Shaping a nanobody against ScmC

Our target is the SynChlorMet cassette protein ScmC from Ruminococcus, possibly a single domain of it. The site is largely helical, mixing hydrophobic side chains with charged and polar ones.

The target sequence: MPKYLIADFIVEIEPKFDYLKKLCEPFLYEGERSADFSAIPSASYLNSLLSRMVEGSTIDEAEEFATASIFNRKIIHRGAMLVHSSALVFDGKAYLFSADSGVGKSTHTKMWLKRFGSKAHILNDDKPVVKIKNGVPLCCGTPFDGGSGIADNETVPIGAIIFIERSDDNFVTVPDTKEIVQRLYKSTVKFVNKSDGMSLLSNLDNLIRHTKFYVLHCNTDDSAVDVAYNNIIKNCK

The starting nanobody: QLQLVESGGGLVQAGGSMRLSCAASRNVMFLEMGWHRQAPGKQRELVAKILLRNPEYADSVKGRFTISRDNTKNTVYLQMNSLKVEDTAVYYCAAEDVFSDKLYWGQGTQVTVSS

The predicted pose of the binder on its target:
């Protein structure tokens, strides 16, 4: 059974299709530690999931999503969670840009790459792990890249988590605790049982205590990057 | 639904202390719990609120009041120290379900601070 090192977890994953297999290659674990858990979706679950996905979705895409869902359900009980975001690394810190579907998190981070060139890179463009270690919030790359092709086994301290809102003007606000809870809950892979919900709330409480949060209200002008840089990134150095 | 029952109000001298309690009829873990107050002739105002373990306070009470919660008892507390005459008001417990934005209120408890 193949084992993978993801966010310091040793995970049994058995990729059946080429897409997930390729994404997992950088995470292959050949050491002697036993697996912490398995993230292997059943064939019946994959078929059921595929039937509910957007028309034209592939079994490869279903496998990635299902594997990510099982993985997230396991790690929320271990002090970590997936956050649907584009994780930009700048000056040694990760800045996670999270948005509702269709709002343009990847568009915004691409503008950062254009603006800063080799000073910036994307750690993970879909589902990085967020966790706290010794009071330090960390962002970890995962195989779950949403088709971006970025699957690095890298861990970087978090500078901030930024929620993106569409607006005609570019500006930054600071969310209160209720807004952070609502937005992070929407930005992780959903689960339905009470035990998972309690563990997720514990993770959210821990993140709020150790992480800076912002709302970036922005349009698609290049100036949106300057607003984010001057009001968020410079303050996180 | 959700019922909120305040207790602990009464008369206290300026400089004194008082603790208010609010018992909820069900689990409050996913709720933003808070205290508001309404002095005679004034609008109801936020005093303190707490979501998870993250409290927020009105500027007028910072350093004097402490909000806390006990999820095993479904209860939220307001510890009021260094009380001033201007703290005299009816104090209301409030709860908000952060996923539905539904808001619940208690009946209120009178706090009177005498000089």
């Amino acid at each position: 059974m193949p084992k993978y090192l993801i966010a310091d977890f040793i995970v049994e994953i058995e990729p059946k299709f080429d897409y997930l297999k390729k994404l997992c290659e950088p995470f292959l674990y050949e050491g002697e530690r036993s697996a912490d858990f398995s993230a292997i979706p059943s064939a019946s679950y994959l078929n059921s999931l595929l039937s509910r996905m957007v028309e034209g979705s592939t079994i490869d895409e279903a496998e990635e999503f299902a594997t990510a869902s099982i993985f997230n359900r396991k790690i929320i009980h271990r002090g970590a969670m997936l956050v649907h975001s584009s994780a930009l690394v700048f000056d040694g810190k990760a800045y996670l840009f999270s948005a509702d579907s269709g709002v343009g998190k990847s568009t915004h981070t691409k503008m950062w790459l254009k603006r800063f060139g080799s000073k910036a890179h994307i750690l993970n463009d879909d589902k990085p792990v967020v966790k706290i270690k010794n009071g330090v919030p960390l962002c970890c790359g995962t195989p779950f890249d949403g088709g971006s092709g970025i699957a690095d086994n890298e861990t970087v301290p978090i500078g901030a988590i930024i929620f993106i809102e569409r607006s005609d003007d570019n500006f930054v606000t600071v969310p209160d605790t209720k807004e952070i809870v609502q937005r992070l809950y929407k930005s992780t892979v959903k689960f339905v049982n009470k035990s998972d919900g309690m563990s997720l709330l514990s993770n959210l409480d821990n993140l709020i205590r150790h992480t800076k949060f912002y709302v970036l209200h922005c349009n698609t002008d290049d100036s949106a990057v300057d607003v984010a840089y001057n009001n968020i990134i410079k303050n996180c150095k | 639904q959700l019922q909120l029952v305040e207790s602990g109000g009464g008369l206290v001298q300026a400089g004194g202390s008082m603790r208010l309690s609010c018992a909820a009829s069900r689990n409050v873990m996913f709720l933003e719990m808070g205290w508001h107050r309404q002095a005679p002739g004034k609008q109801r105002e936020l005093v303190a609120k707490i979501l998870l373990r993250n409290p927020e306070y009105a500027d007028s009470v910072k350093g004097r009041f402490t909000i806390s919660r006990d999820n095993t008892k479904n209860t939220v507390y307001l510890q009021m120290n260094s009380l001033k005459v201007e703290d005299t008001a009816v104090y209301y417990c409030a709860a908000e379900d952060v996923f539905s934005d539904k808001l619940y209120w208690g009946q209120g408890t009178q706090v009177t601070v005498s000089s």

Every structure and binding outcome here is computed, not measured. Numbering is sequential along each chain, without an antibody scheme, so the binder ends at 115 and every higher number belongs to the target.

At the start, the binder's CDR1 loop rests Met29 and Phe30 on target Leu201. CDR2 sets Leu51 against target Thr177, Lys178 and Val181, and Leu52 against Leu201 and Asp205. In CDR3, Glu96 and Asp101 form salt bridges with target Lys178, while Phe99 meets Val181 and Tyr185. This design is our first running best.

Suppose we can only afford variants predicted to improve binding. Does p.Asn54Leu with p.Val98Ile qualify? It doesn't; predicted binding goes down. Binder Asn54 originally lies against target Thr177, while Val98 touches Lys178 and makes a backbone hydrogen bond to Gln182. The variant cannot be placed reliably, so contacts don't tell us which edit is responsible. We keep the starting design.

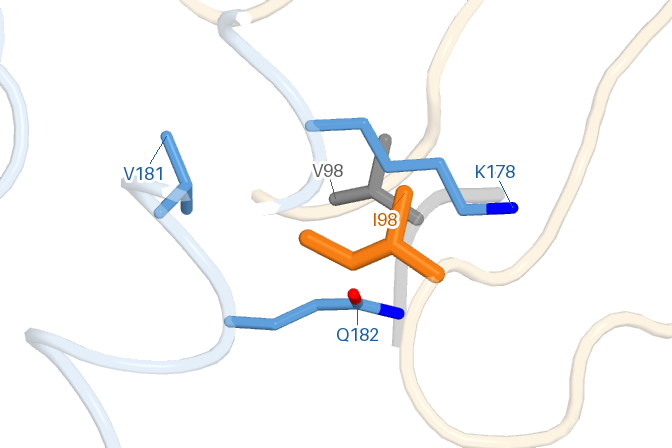
Binder p.Val98Ile beside target Lys178, Val181 and Gln182, with the old side chain gray, the new one orange and target residues blue. These views use one predicted model apiece and draw its polar contacts as dashes; the text follows the consensus of the predictions, so the two can differ.

What verdict would you give p.Arg53Ser with p.Val98Ile? Favourable; predicted binding goes up. Binder Arg53 has a salt bridge to target Asp205, but also sits near the positive Arg209. Ser53 instead hydrogen-bonds to Asp205 through both backbone and side chain. Ile98, one carbon larger than valine, keeps the old contacts and reaches target Val181. Less repulsion and fuller packing may both help, and both edits carry forward.

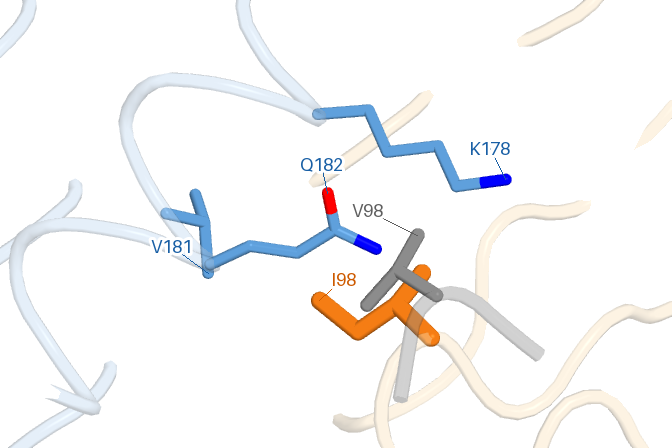
Binder p.Val98Ile with target Lys178, Val181 and Gln182.

Weaker or stronger: the binder with p.Ser53Lys and p.Ile98Arg? Far weaker, by prediction. No dependable pose emerges, but consider the neighbours. Binder Ser53 bonds to target Asp205, near Arg209, and Ile98 leans on target Lys178. Each edit would put a positive charge near another, so repulsion is plausible. Neither is kept.

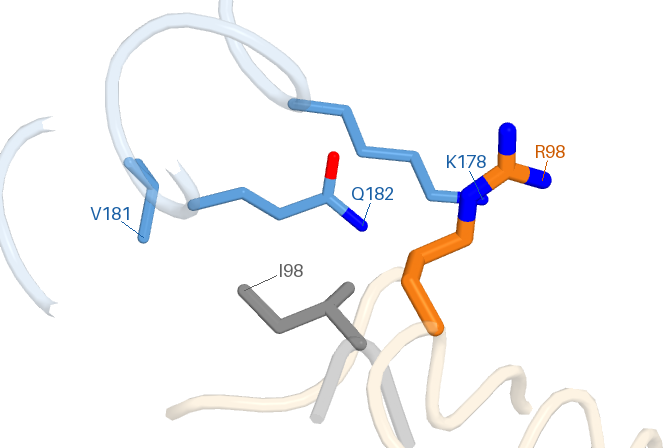
Binder p.Ile98Arg, overlaid on the earlier pose, with target Lys178, Val181 and Gln182.

Is binding gained or reduced with p.Met29Asn? Neither; the prediction is about unchanged. In the running best, binder Met29 only grazes target Leu201, and Asn29 merely brushes Met198 and Leu201. With so little contact, there is probably little to lose. Methionine stays.

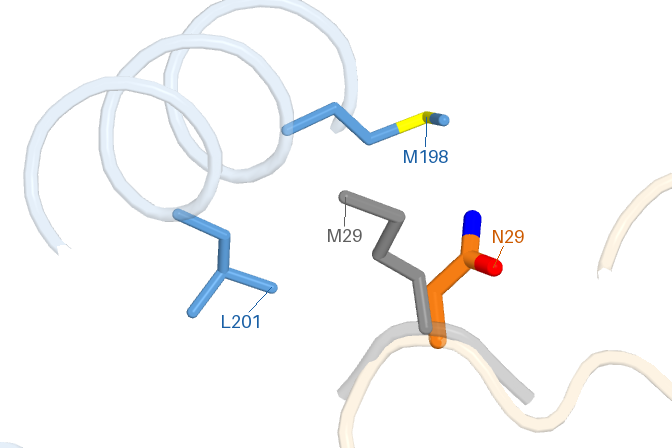
Binder p.Met29Asn with target Met198 and Leu201.

Does p.Ser53Thr with p.Phe99Trp earn a place in our budget? It doesn't; predicted binding falls sharply. Binder Ser53 hydrogen-bonds to target Asp205, and Phe99 rests on Tyr185. Both edits preserve chemical character while adding bulk, so crowding is possible, but without a trustworthy pose we cannot locate it. The running best stands.

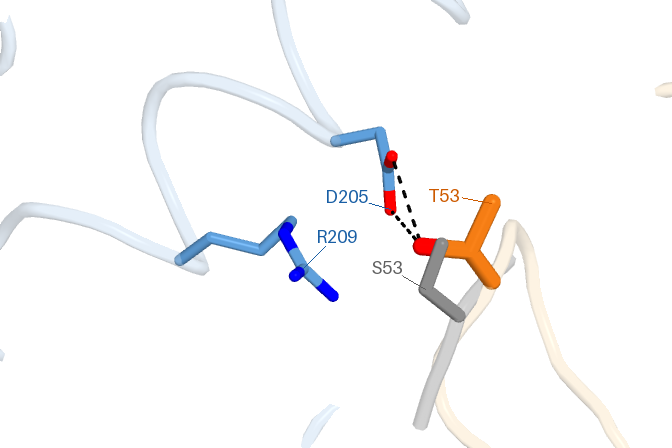
Binder p.Ser53Thr with target Asp205 and Arg209.

How would you judge p.Asn54Phe? Favourably; modelled binding rises. Binder Asn54 contacts only target Thr177, with a hydrogen bond. Phe54 gives up that bond but lies against Thr177, Asp205, Ile208 and Arg209. Even charged side chains have carbon stems, and covering these along with Ile208 probably repays the lost bond. The edit joins the running best.

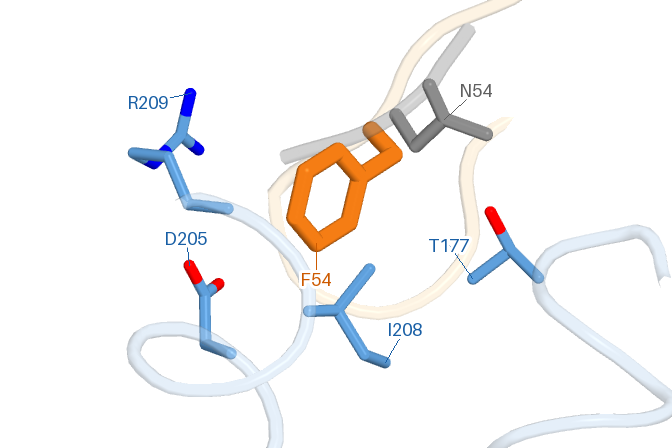
Binder p.Asn54Phe with target Thr177, Asp205, Ile208 and Arg209.

Is the binder weaker or stronger with p.Ile98Thr? Much weaker, in the prediction. Binder Ile98 nestles against target Lys178, Val181 and Gln182, whereas the threonine variant has no reliable placement. Threonine is also branched, but smaller and polar, which suggests that this position needs hydrophobic bulk. We retain isoleucine.

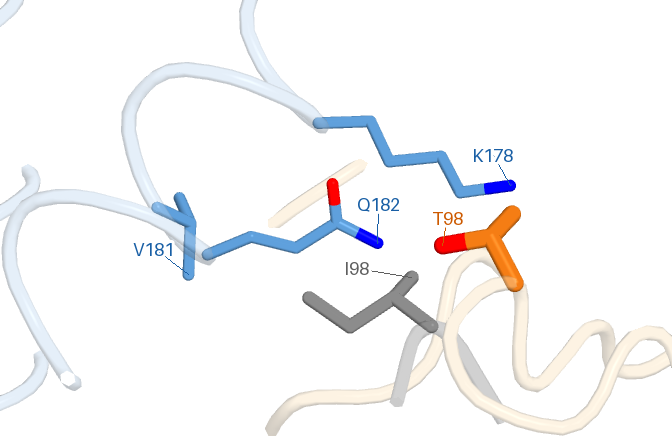
Binder p.Ile98Thr, overlaid on the earlier pose, with target Lys178, Val181 and Gln182.

Do we gain or lose binding with p.Met29Phe? We gain, as computed. In the current running best, binder Met29 sits against target Gly197, Met198 and Leu201. Phe29 keeps these and adds Lys194. Glycine leaves an open patch on a helix, which a flat ring may cover better than a flexible chain. Phe29 carries forward.

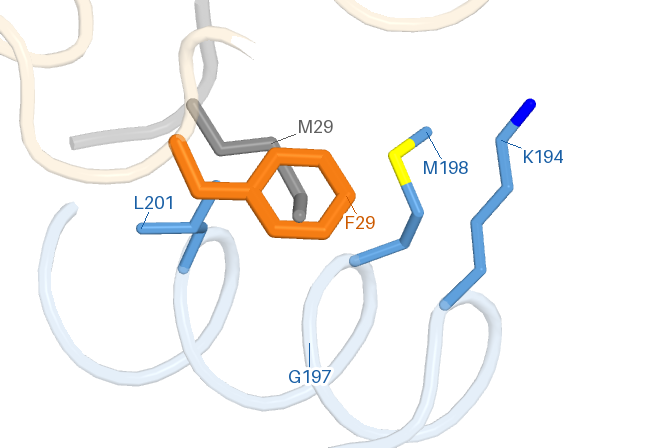
Binder p.Met29Phe with target Lys194, Gly197, Met198 and Leu201.

If we pay only for improvements, does p.Phe54Met with p.Asp101Ser qualify? No; expected binding drops. Binder Met54 retains target Thr177, Asp205 and Ile208 but loses Arg209, and Ser101 forfeits the salt bridge to Lys178. A new backbone hydrogen bond between binder Ser53 and target Arg209 apparently doesn't compensate. Either loss could matter, and both edits are discarded.

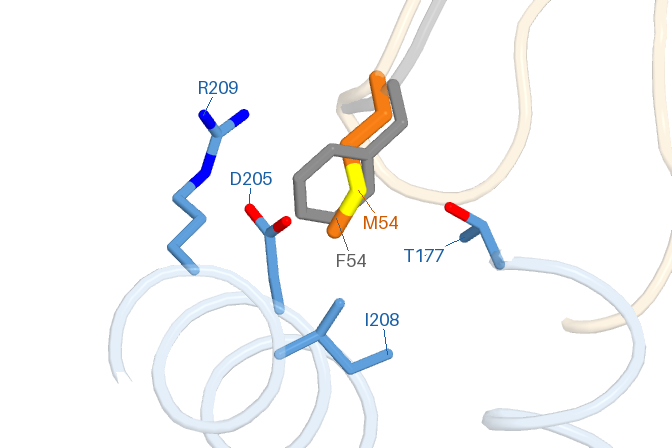
Binder p.Phe54Met with target Thr177, Asp205, Ile208 and Arg209.

What is your verdict on p.Ser53Asp with p.Phe54Ser? Strongly unfavourable; predicted binding plunges. In the running best, binder Ser53 hydrogen-bonds to target Asp205 and Arg209, with Phe54 spread alongside. The variant's pose is uncertain, so we can only infer that aspartate repels Asp205, that serine cannot replace the ring's packing, or both. We keep neither.

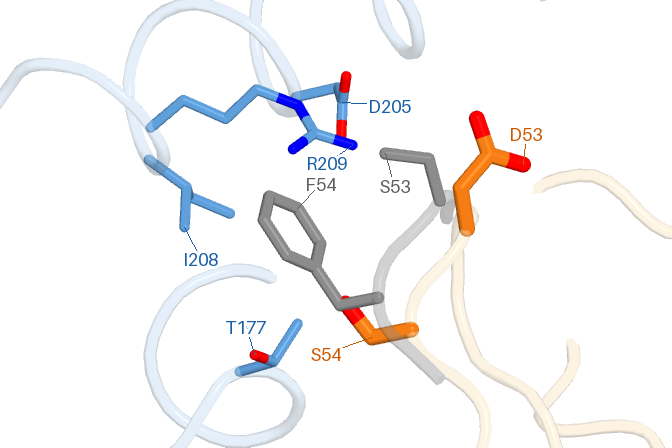
Binder p.Phe54Ser and p.Ser53Asp with target Thr177, Asp205, Ile208 and Arg209.

Weaker or stronger with p.Leu31Phe and p.Glu32Tyr? Stronger, by prediction. Binder position 31 makes no lasting target contact before or after. Glu32 makes none either, but Tyr32 settles against target Lys178, and aromatic rings suit lysine's long stem and positive tip. That is the visible explanation, although this trial cannot exclude an indirect effect of Phe31 on CDR1. Both edits carry forward.

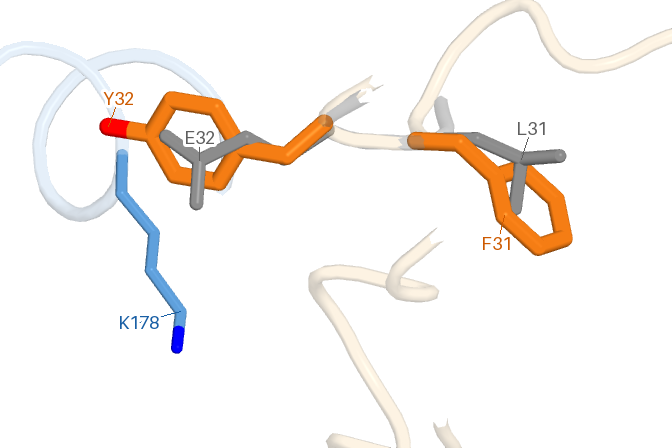
Binder p.Glu32Tyr and p.Leu31Phe with target Lys178.

Is binding gained or reduced with p.Phe30Glu? Reduced, in the model. Binder Phe30 occupies a hydrophobic patch of target Val181, Tyr185, Phe191, Leu201 and Leu204. Glu30 holds no consistent contact, presumably because its charge prefers water. Binder Leu51 picks up target Val181, but that seems poor compensation. Phe30 stays.

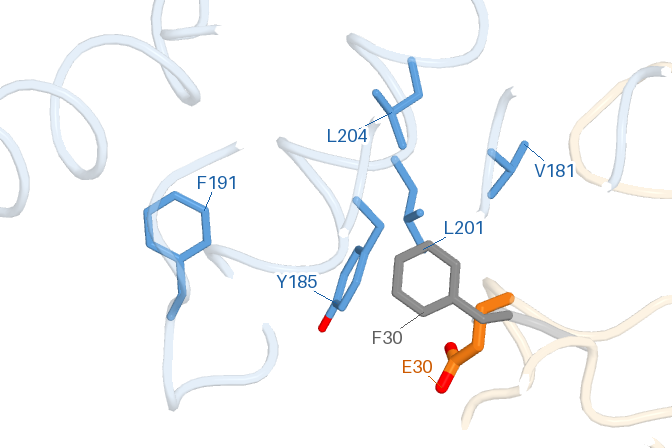
Binder p.Phe30Glu with target Val181, Tyr185, Phe191, Leu201 and Leu204.

Would p.Phe30Gly with p.Leu51Asp deserve our budget? It wouldn't; computed binding falls steeply. Glycine removes the binder's ring from that same patch, and aspartate replaces a leucine lying against target Thr177 and Lys178. You might expect the acid to pair with the lysine, but no convincing pose supports that. Lost hydrophobic packing at either position could explain the fall, and the running best is unchanged.

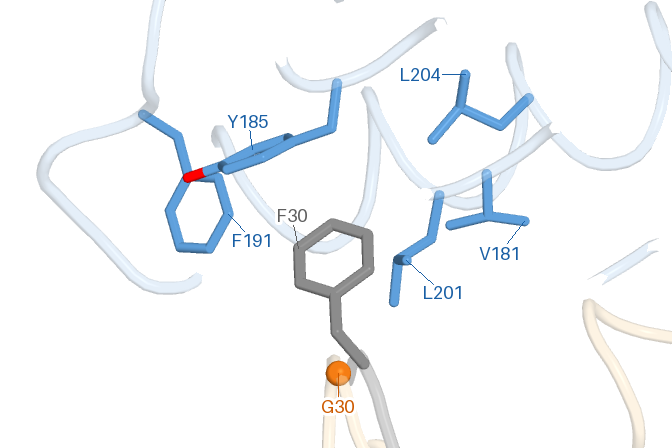
Binder p.Phe30Gly, overlaid on the earlier pose, with target Val181, Tyr185, Phe191, Leu201 and Leu204.

What verdict fits p.Phe29Ile with p.Leu52Phe? Unfavourable; predicted binding declines. Binder Phe52 keeps leucine's contacts with target Val181, Leu201, Leu204 and Asp205, and adds Ile208. But Ile29 misses target Phe191 and Lys194, both of which Phe29 now reaches. Binder Phe30 also loses Phe191 and Leu201, and Ile98 its packing against Gln182. Perhaps the smaller residue covers too little, or the larger one nudges its neighbours away. Neither edit is adopted.

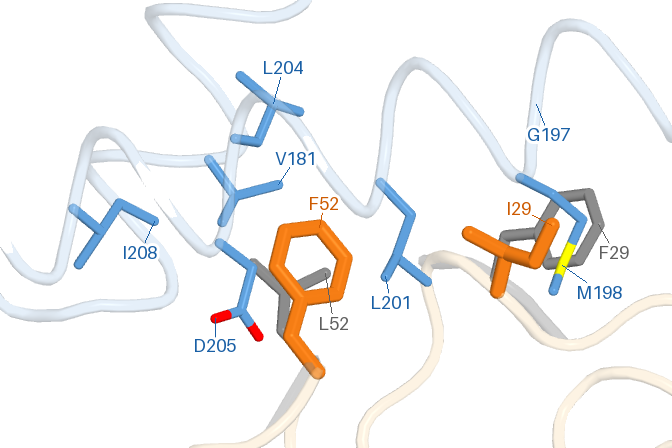
Binder p.Leu52Phe and p.Phe29Ile with target Val181, Gly197, Met198, Leu201, Leu204, Asp205 and Ile208.

The overall best carries p.Met29Phe, p.Leu31Phe, p.Glu32Tyr, p.Arg53Ser, p.Asn54Phe and p.Val98Ile. It is predicted to bind far better than the start, with a confidently modelled interface.

Its sequence: QLQLVESGGGLVQAGGSMRLSCAASRNVFFFYMGWHRQAPGKQRELVAKILLSFPEYADSVKGRFTISRDNTKNTVYLQMNSLKVEDTAVYYCAAEDIFSDKLYWGQGTQVTVSS

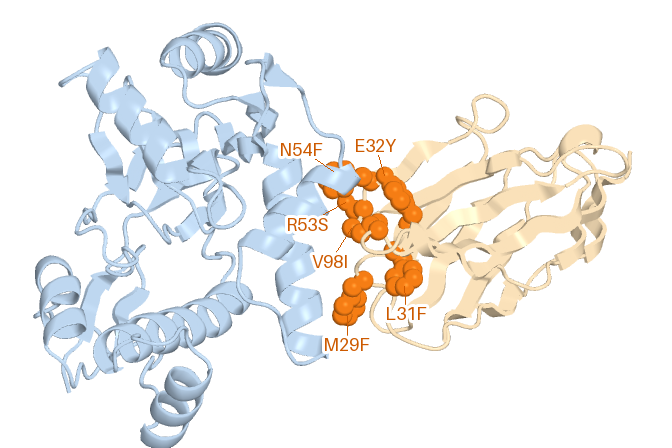
The whole final complex, with the target pale blue, the binder pale orange and side chains that differ from the start as orange spheres.

So what does this target want? The predictions favour broad hydrophobic coverage: binder Phe30 on the patch around target Tyr185 and Leu204, Phe29 over Gly197 and Met198, and Ile98 against Val181, with Leu51, Leu52 and Phe99 retained alongside. At binder position 54 they favour an aromatic ring reaching target Ile208; leucine, methionine and serine appear only in losing pairs of edits.

Around the charges, they favour a small, neutral hydrogen-bonding serine at binder position 53, facing target Asp205 and Arg209, and binder Tyr32, Glu96 and Asp101 around target Lys178. Single edits argue against an acid at binder position 30 or a small polar residue at 98. Paired edits caution, less conclusively, against charge or extra bulk at 53, positive charge at 98, an acid at 51, greater bulk at 52 or 99, and giving up the salt bridge at 101.